# Antibody Fv swaps against AAEL006456-PA from Aedini

Target sequence: MIVNSIDQTNWTEALEQCESHGMQLAVIDSAEKQETIAQMICSSTVFNERWMDVWIGANDIAEEGQFTWQATGENVTYTNWKPGQPNNYGGKEDCVHIQYTANVDFQWNDDQCSKKKYFICEKYCR

Starting Fv, numbered sequentially along each chain: VH: QVQLVQSGAEVKKPGASVKVSCKASGYTISFSLIHWVRQAPGQRPEWMGWIFILNGDTKYSQKFQDRVNLTRDTSASTVFMELINLRFEDTAIYYCIRGSEEFPWGQGTLVTVSS VL: EIVLTQSPLSLPVTLGQPASISCRSSQDLLFKGTYSSLNWFQQRPGQSPRRLIYKASDRASGVPDRFSGSGSGTDFTLRISRVEAEDIGVYYCMQSRDSQHTFGQGTRLEIK

Here is the predicted structure of the unmutated complex.
């Protein structure tokens, strides 16, 4: 089960909201999963055709430049980065979100974890 | 398995402060959120706040926000809950809780406020 | 704030028989149009509490299927279809609809 948020929060608050409801921030470990998540974002009641930022469950907080999935602790291997991303411009504690704009088609970007964005939860993988 | 091991019982006077530790151990060394809850005798549990060990982000209950401070030591996988200006009604068992599907609680730390 | 009221507060039971615990919320617990933000925790004697149920009816990993949750809106029930000795303890409901989480008073389940 995959659930879109209708509020914007920082990344850590998004994690808490997923966990308190028996879920995790989304893990995107395949192209198939990426497409599923993109379709779910399109179906959101708050989807904005001009600009949509959605937190997912990856970050490099523990070690700059080494992105891991929060839910599993595993290194990120499948990626869908925007061209030129990730970059180290913001320093440590970058979190990963999916972006949709006129020029970005559900590609990944890193941003400061303190920024407020929508987020997407999924049921724990077992 | 995940185990949360808390520091031992404390006896404090009114007006003092207390600092309770909670160490996460076991194979789920996730940098999950740690919640704090207390339960006074004969009363329902009360949620106090949470902290994310990895970066120190916190959220506090409106009731406790002026008296509670949550901190962490990332290298030791340990969080701390400090409650200041203790009153008799702060006598309770204080629990840390790890965010997960099972939401396991620590063993609890009895804090007794007496004169 | 959201007040949760459990009943009964003490529930003596016979082994092998069903048990039901009620949790009533002062406000609708529907989370953003999706599901009910109601959790059940179990504390066995001498042990730490753990979550049994989330989203009103979903069992956490490893929870036996004799435990079930039901309800929506403001009225929720935890059921144990056949009480076993290890089910003895205190049960709490908790709401997670907003960040200011609140708990019920607890229900003590014990053998008659």
């Amino acid at each position: 089960m995959i659930v879109n948020s209708i509020d914007q929060t920082n990344w850590t608050e998004a994690l808490e909201q997923c966990e308190s409801h028996g879920m995790q921030l989304a893990v995107i470990d395949s192209a198939e999963k990426q497409e599923t998540i993109a379709q779910m974002i399109c179906s959101s009641t708050v989807f904005n055709e001009r600009w949509m930022d959605v937190w997912i469950g990856a970050n490099d907080i523990a070690e700059e430049g080494q992105f891991t999935w929060q839910a599993t602790g595993e290194n990120v291997t499948y990626t869908n980065w925007k061209p030129g991303q990730p970059n180290n411009y913001g320093g440590k504690e970058d979190c990963v979100h999916i972006q949709y704009t006129a020029n970005v088609d559900f590609q990944w970007n890193d941003d400061q974890c303190s920024k407020k964005k929508y987020f997407i939860c999924e049921k724990y993988c077992r | 398995q995940v185990q949360l091991v808390q520091s031992g019982a404390e006896v404090k006077k009114p007006g003092a402060s207390v600092k309770v530790s909670c160490k996460a151990s076991g194979y789920t060394i996730s940098f999950s959120l740690i919640h704090w809850v207390r339960q006074a005798p004969g009363q329902r549990p009360e949620w106090m706040g949470w902290i994310f060990i990895l970066n120190g982000d916190t959220k506090y209950s409106q009731k406790f926000q002026d008296r509670v401070n949550l901190t962490r030591d990332t290298s030791a996988s340990t969080v701390f809950m400090e409650l200041i200006n203790l009153r008799f009604e702060d006598t309770a068992i204080y629990y840390c809780i790890r965010g997960s599907e099972e939401f396991p609680w620590g063993q609890g730390t009895l804090v007794t406020v007496s004169s | 704030e959201i007040v949760l009221t459990q009943s009964p507060l003490s529930l003596p039971v016979t082994l092998g028989q069903p048990a039901s615990i009620s949790c009533r919320s002062s406000q609708d617990l529907l989370f953003k149009g999706t599901y009910s933000s109601l959790n059940w925790f179990q504390q066995r004697p001498g042990q730490s509490p753990r979550r049994l149920i989330y989203k009103a009816s979903d069992r956490a990993s490893g929870v036996p299927d004799r435990f079930s949750g039901s309800g929506s809106g403001t009225d929720f029930t935890l059921r144990i279809s056949r009480v076993e000795a290890e089910d003895i303890g205190v049960y709490y409901c908790m709401q997670s609809r907003d960040s200011q989480h609140t708990f019920g008073q607890g229900t003590r389940l014990e053998i008659k």

All structures and binding effects here are model predictions, and experiments might show something different.

## Trial 1: VH F52V + L54Y

In CDR-H2, VH Phe52 packs against target Trp11, Thr12, Leu15 and Gln70, and VH Leu54 against target Ile61 and Ala62. What happens when the first shrinks and the second grows?

Prediction: The pair is strongly disfavored by the calculation, and no reliable pose emerges. Valine may leave a gap, or tyrosine may crowd its neighbors.

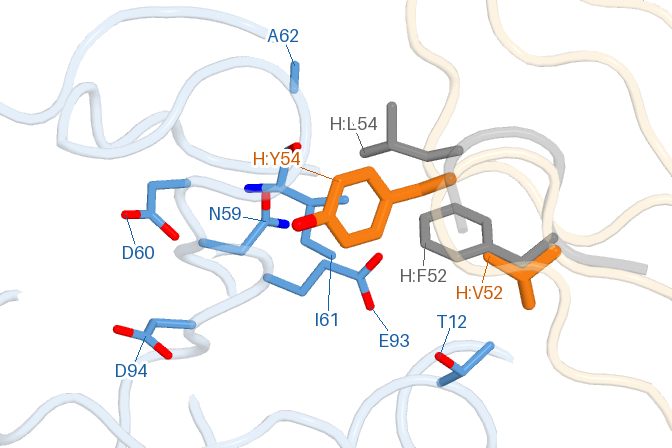
VH F52V + L54Y on the earlier pose near target Thr12, Ile61 and Ala62, with old side chains gray, new ones orange and target residues blue. Dashes in these pictures mark polar contacts in a single prediction; some don't hold up in repeat predictions, and the text doesn't count them.

## Trial 2: VH F52E + VL F31T

VH Phe52 covers the patch around target Trp11, while VL Phe31 in CDR-L1 rests on target His21. Can polar side chains replace both rings?

Prediction: Binding is predicted to weaken sharply, with no dependable placement. Burying glutamate against a largely nonpolar patch is probably costly, though either swap could be responsible.

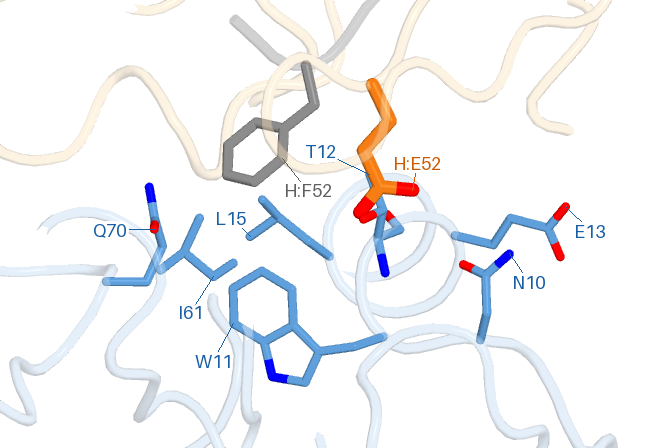
VH F52E on the earlier pose, beside target Trp11, Thr12, Leu15 and Gln70.

## Trial 3: VL Y54M

Framework residue VL Tyr54 lies against target Gly22. How does methionine compare?

Prediction: The calculation disfavors it. Methionine only grazes the glycine, and packing elsewhere on target Val3, Ser20 and Tyr124 disappears. The ring may help seat this version of the interface.

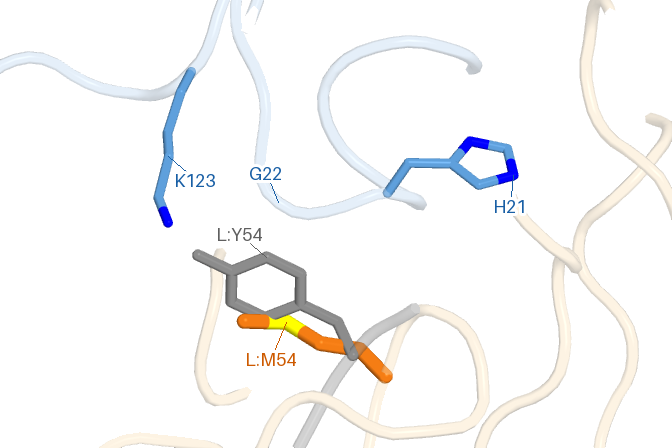
VL Y54M near target His21, Gly22 and Lys123.

## Trial 4: VH L33I + F52G

VH Leu33 in CDR-H1 meets target Leu15 and Glu16, next to the patch under VH Phe52. What follows from reshaping the leucine and removing the ring?

Prediction: These swaps are heavily disfavored, leaving the pose uncertain. Glycine probably forfeits packing and loosens the loop, but isoleucine's share is unknown.

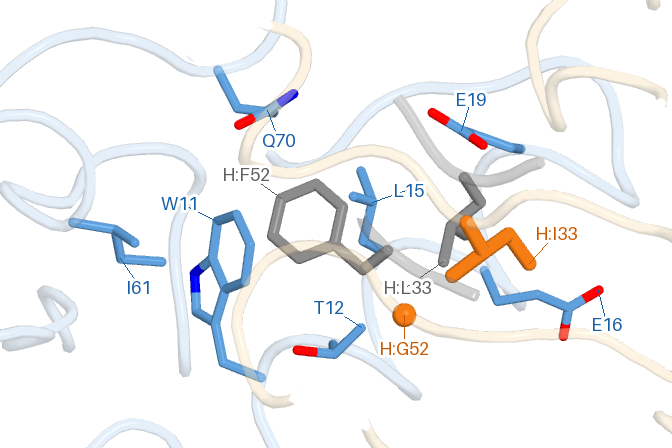
VH L33I + F52G on the earlier pose, near target Trp11, Leu15 and Glu16.

## Trial 5: VH N55D + VL N39D

VH Asn55 brushes target Thr12, Ile61 and Glu93, and VL Asn39 brushes target Ser20. What does making both acidic do?

Prediction: Modelled binding weakens greatly, and no convincing complex forms. Such light contacts explain little, although repulsion from the target's acidic surface may contribute.

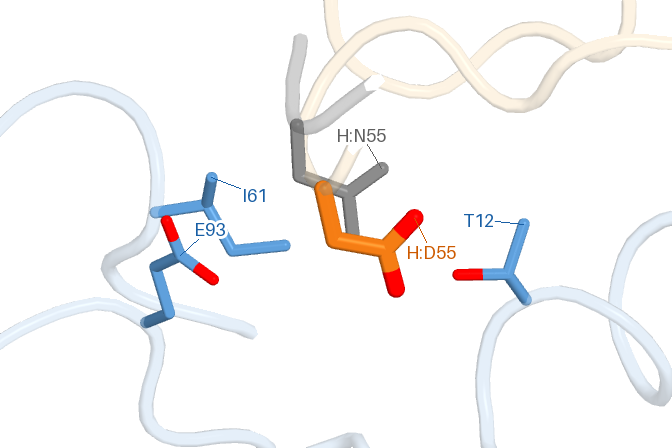
VH N55D on the earlier pose, near target Thr12, Ile61 and Glu93.

## Trial 6: VH W50N + VL K32L

VH Trp50 in CDR-H2 spans target Thr12, Glu13 and Glu16. VL Lys32 in CDR-L1 packs against target Ile6 and Asp7, forming a salt bridge with the latter. How do asparagine and leucine fare?

Prediction: The calculation strongly disfavors the combination and finds no trustworthy pose. Asparagine likely covers too little of the target helix, but this trial cannot separate the swaps.

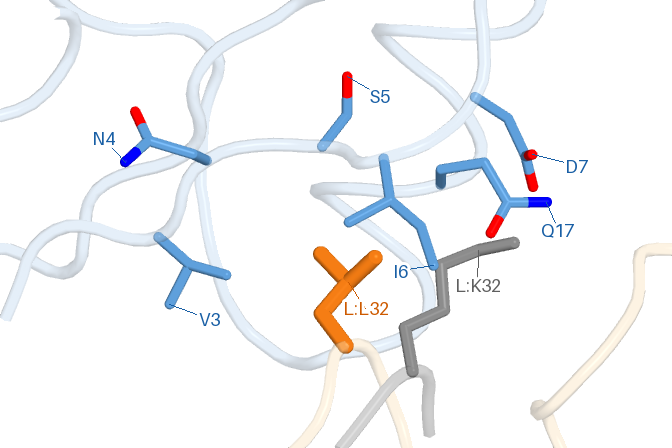
VL K32L near target Val3, Ser5, Ile6 and Asp7.

## Trial 7: VH L33F + VL S96T

VH Leu33 sits against target Leu15 and Glu16, while VL Ser96 in CDR-L3 hydrogen-bonds with target Ser20 and His21. What does extra bulk do at both sites?

Prediction: Much weaker binding is predicted, without a credible pose. Either larger side chain may crowd a close fit.

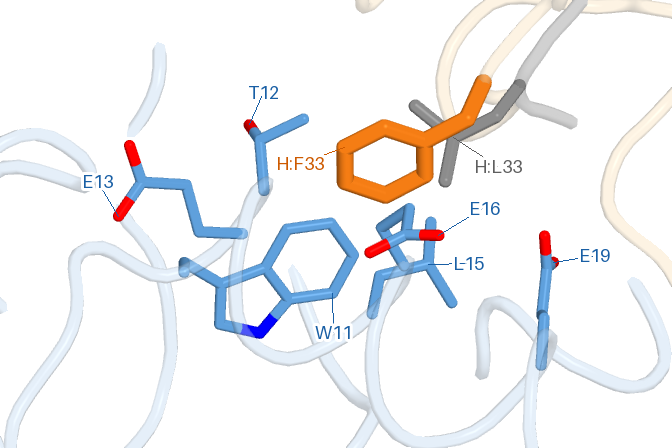
VH L33F on the earlier pose, near target Leu15, Glu16 and Glu19.

## Trial 8: VH F31L + H35K

In CDR-H1, the backbone of VH Phe31 hydrogen-bonds to target Gln70, and VH His35 packs against target Glu16. What changes with leucine and lysine?

Prediction: The pair is favored and becomes the working design. VH Leu31 keeps the backbone bond, and VH Lys35 forms a salt bridge with target Glu16. Elsewhere, VH Glu102 bonds to target Tyr124 and VL Asp58 pairs with target Lys123, while some other contacts fade. Charge pairing at target Glu16 is a plausible cause, though neither swap is tested alone.

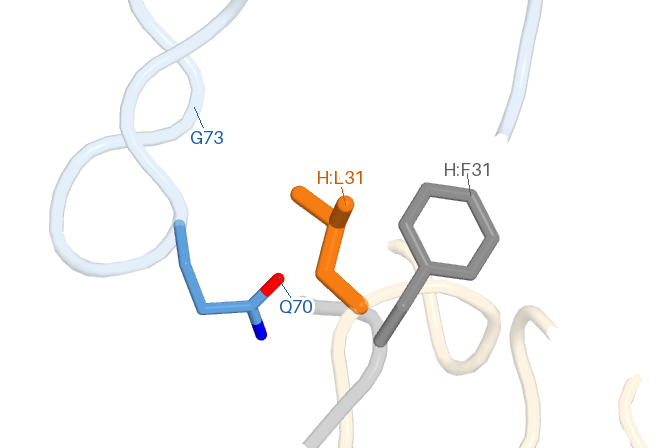
VH F31L near target Gln70 and Gly73.

## Trial 9: VH D57S + VL F31T

VH Asp57 in CDR-H2 hydrogen-bonds to target Thr12, and VL Phe31 leans on target His21. Can smaller hydroxyl side chains do these jobs?

Prediction: They are strongly disfavored, and the Fv finds no reliable position. Serine may fall short of its partner, or threonine may suit the histidine poorly.

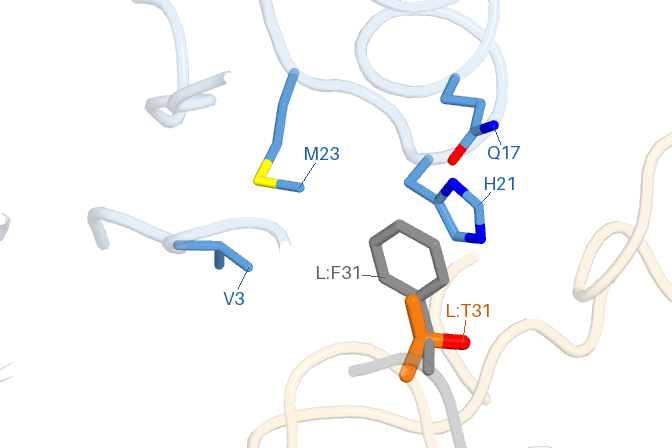
VL F31T on the earlier pose, near target Gln17, His21 and Met23.

## Trial 10: VH E102N + VL Y54E

VH Glu102 in CDR-H3 hydrogen-bonds to target Tyr124, while VL Tyr54 now just skims target His21. What happens when one site loses a negative charge and the other gains one?

Prediction: Binding is predicted to strengthen, and both swaps join the working design. VH Asn102 bonds to target Ser20, and VH Glu101 gains a backbone bond with target Glu19. VL Glu54 makes no lasting contact, and the salt bridge to target Lys123 goes. CDR-H3 may fit the helix end better, though the credit cannot be divided.

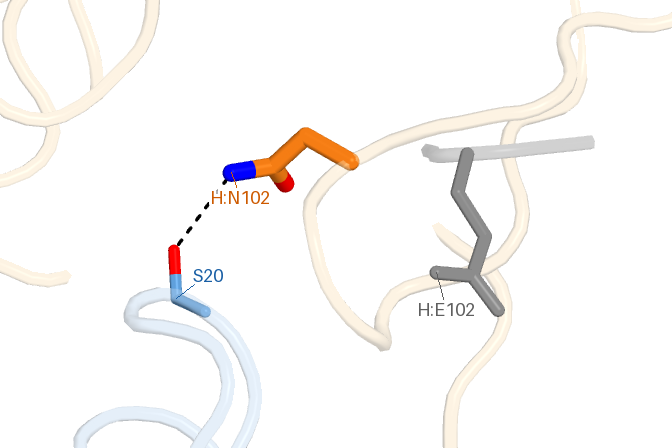
VH E102N beside target Ser20, with the old binder laid onto the new pose.

## Trial 11: VL K32L

VL Lys32 now packs against target Val3 and Ser5 and retains its salt bridge to target Asp7. What does leucine do on its own?

Prediction: The calculation favors this swap, which is carried forward. Leucine gives up the bridge and packs along target Val3, Asn4 and Ser5, suggesting that nonpolar coverage is worth more here than the charge pair. This points toward VH W50N as the problem in trial 6, although the background differs.

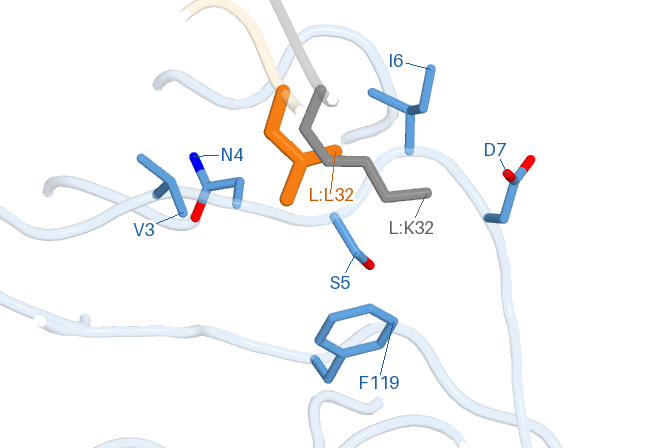
VL K32L beside target Val3, Asn4, Ser5 and Asp7.

## Trial 12: VH W50T + VL T34Y

VH Trp50 still covers target Thr12, Glu13 and Glu16, and VL Thr34 in CDR-L1 touches target Met1 and Val3. What comes of shrinking one and enlarging the other?

Prediction: A large loss of binding is predicted. VH Thr50 has no steady partner, and VL Tyr34 keeps only target Val3. Hydrogen bonds from VH Asp57, VH Asn102 and VL Tyr35 vanish, despite some new contacts elsewhere. Together with trial 6, this suggests that the broad tryptophan ring matters.

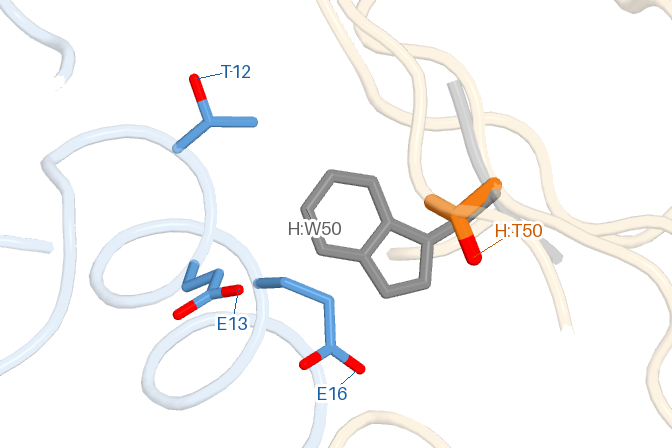
VH W50T near target Thr12, Glu13 and Glu16.

## Trial 13: VL F31D + S96G

VL Phe31 packs against target His21, while VL Ser96 now only brushes target Gln17, Ser20 and His21. How do aspartate and glycine perform?

Prediction: This pair is disfavored. Aspartate packs against the histidine and adds a hydrogen bond, and glycine makes only faint contact. VL Lys55 gains a bond, but VH Asn102 and VL Tyr35 lose theirs. The new bonds apparently fail to offset these disturbances.

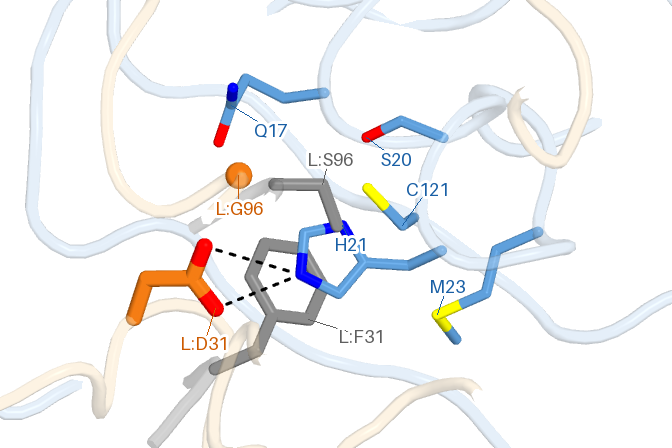
VL F31D + S96G near target Gln17, Ser20 and His21.

## Trial 14: VL D98I

VL Asp98 in CDR-L3 scarcely reaches target Gln17. What does a nonpolar side chain do here?

Prediction: Computed binding is essentially unchanged, and the working design stays. Isoleucine is just as loosely engaged, so the position seems peripheral despite small contact shifts elsewhere.

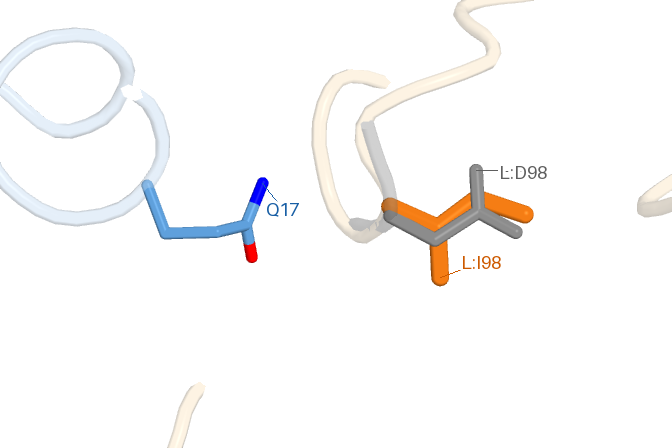
VL D98I near target Gln17.

## Trial 15: VH S32K + K59R

VH Ser32 in CDR-H1 hydrogen-bonds to target Glu19, and VH Lys59 in CDR-H2 forms a salt bridge with target Glu13. How do longer basic side chains fare beside these acids?

Prediction: The swaps are predicted to weaken binding. VH Arg59 preserves the bridge, but VH Lys32 finds no stable partner, and CDR-H3 loses contacts with target Glu19, Ser20 and Gly22. Lysine may be too long for the serine's place, though it is not tested alone.

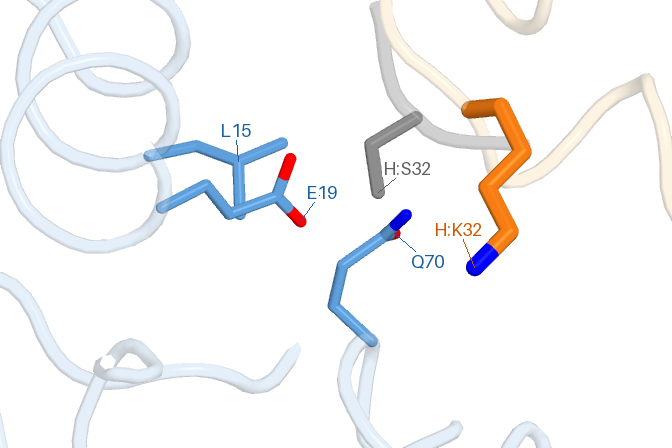
VH S32K near target Leu15, Glu19 and Gln70.

## The final design

The best design comes from trial 11 and carries VH F31L + H35K + E102N and VL K32L + Y54E. It has a confident pose and is predicted to bind far more strongly than the start.

Final sequence: VH: QVQLVQSGAEVKKPGASVKVSCKASGYTISLSLIKWVRQAPGQRPEWMGWIFILNGDTKYSQKFQDRVNLTRDTSASTVFMELINLRFEDTAIYYCIRGSENFPWGQGTLVTVSS VL: EIVLTQSPLSLPVTLGQPASISCRSSQDLLFLGTYSSLNWFQQRPGQSPRRLIEKASDRASGVPDRFSGSGSGTDFTLRISRVEAEDIGVYYCMQSRDSQHTFGQGTRLEIK

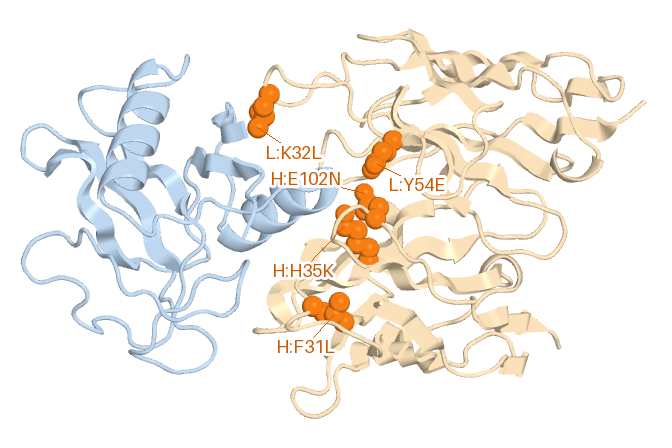
The final complex, with the target pale blue, the Fv pale orange and side chains that differ from the start as orange spheres.

## What this target wants

The predictions favor a binder centered on the target helix from Trp11 to His21. Broad aromatics at VH Trp50 and Phe52 cover its first turns, supported by the nonpolar VH Leu33 and Leu54. Positive charges at VH Lys35 and Lys59 meet target Glu16 and Glu13. Short polar side chains at VH Asp57, Ser32 and Asn102 bond to target Thr12, Glu19 and Ser20.

VL Phe31, Tyr35 and Ser37 surround target His21 with packing and hydrogen bonds. Along target Val3 to Ser5, the calculation prefers leucine to lysine at VL position 32, the only gain traced to a single swap.

The predictions argue against shrinking the central aromatics, enlarging close-fitting residues, or adding acids at VH Asn55 and VL Asn39 together. These cautions rest on paired swaps, so the cost of each individual change remains uncertain.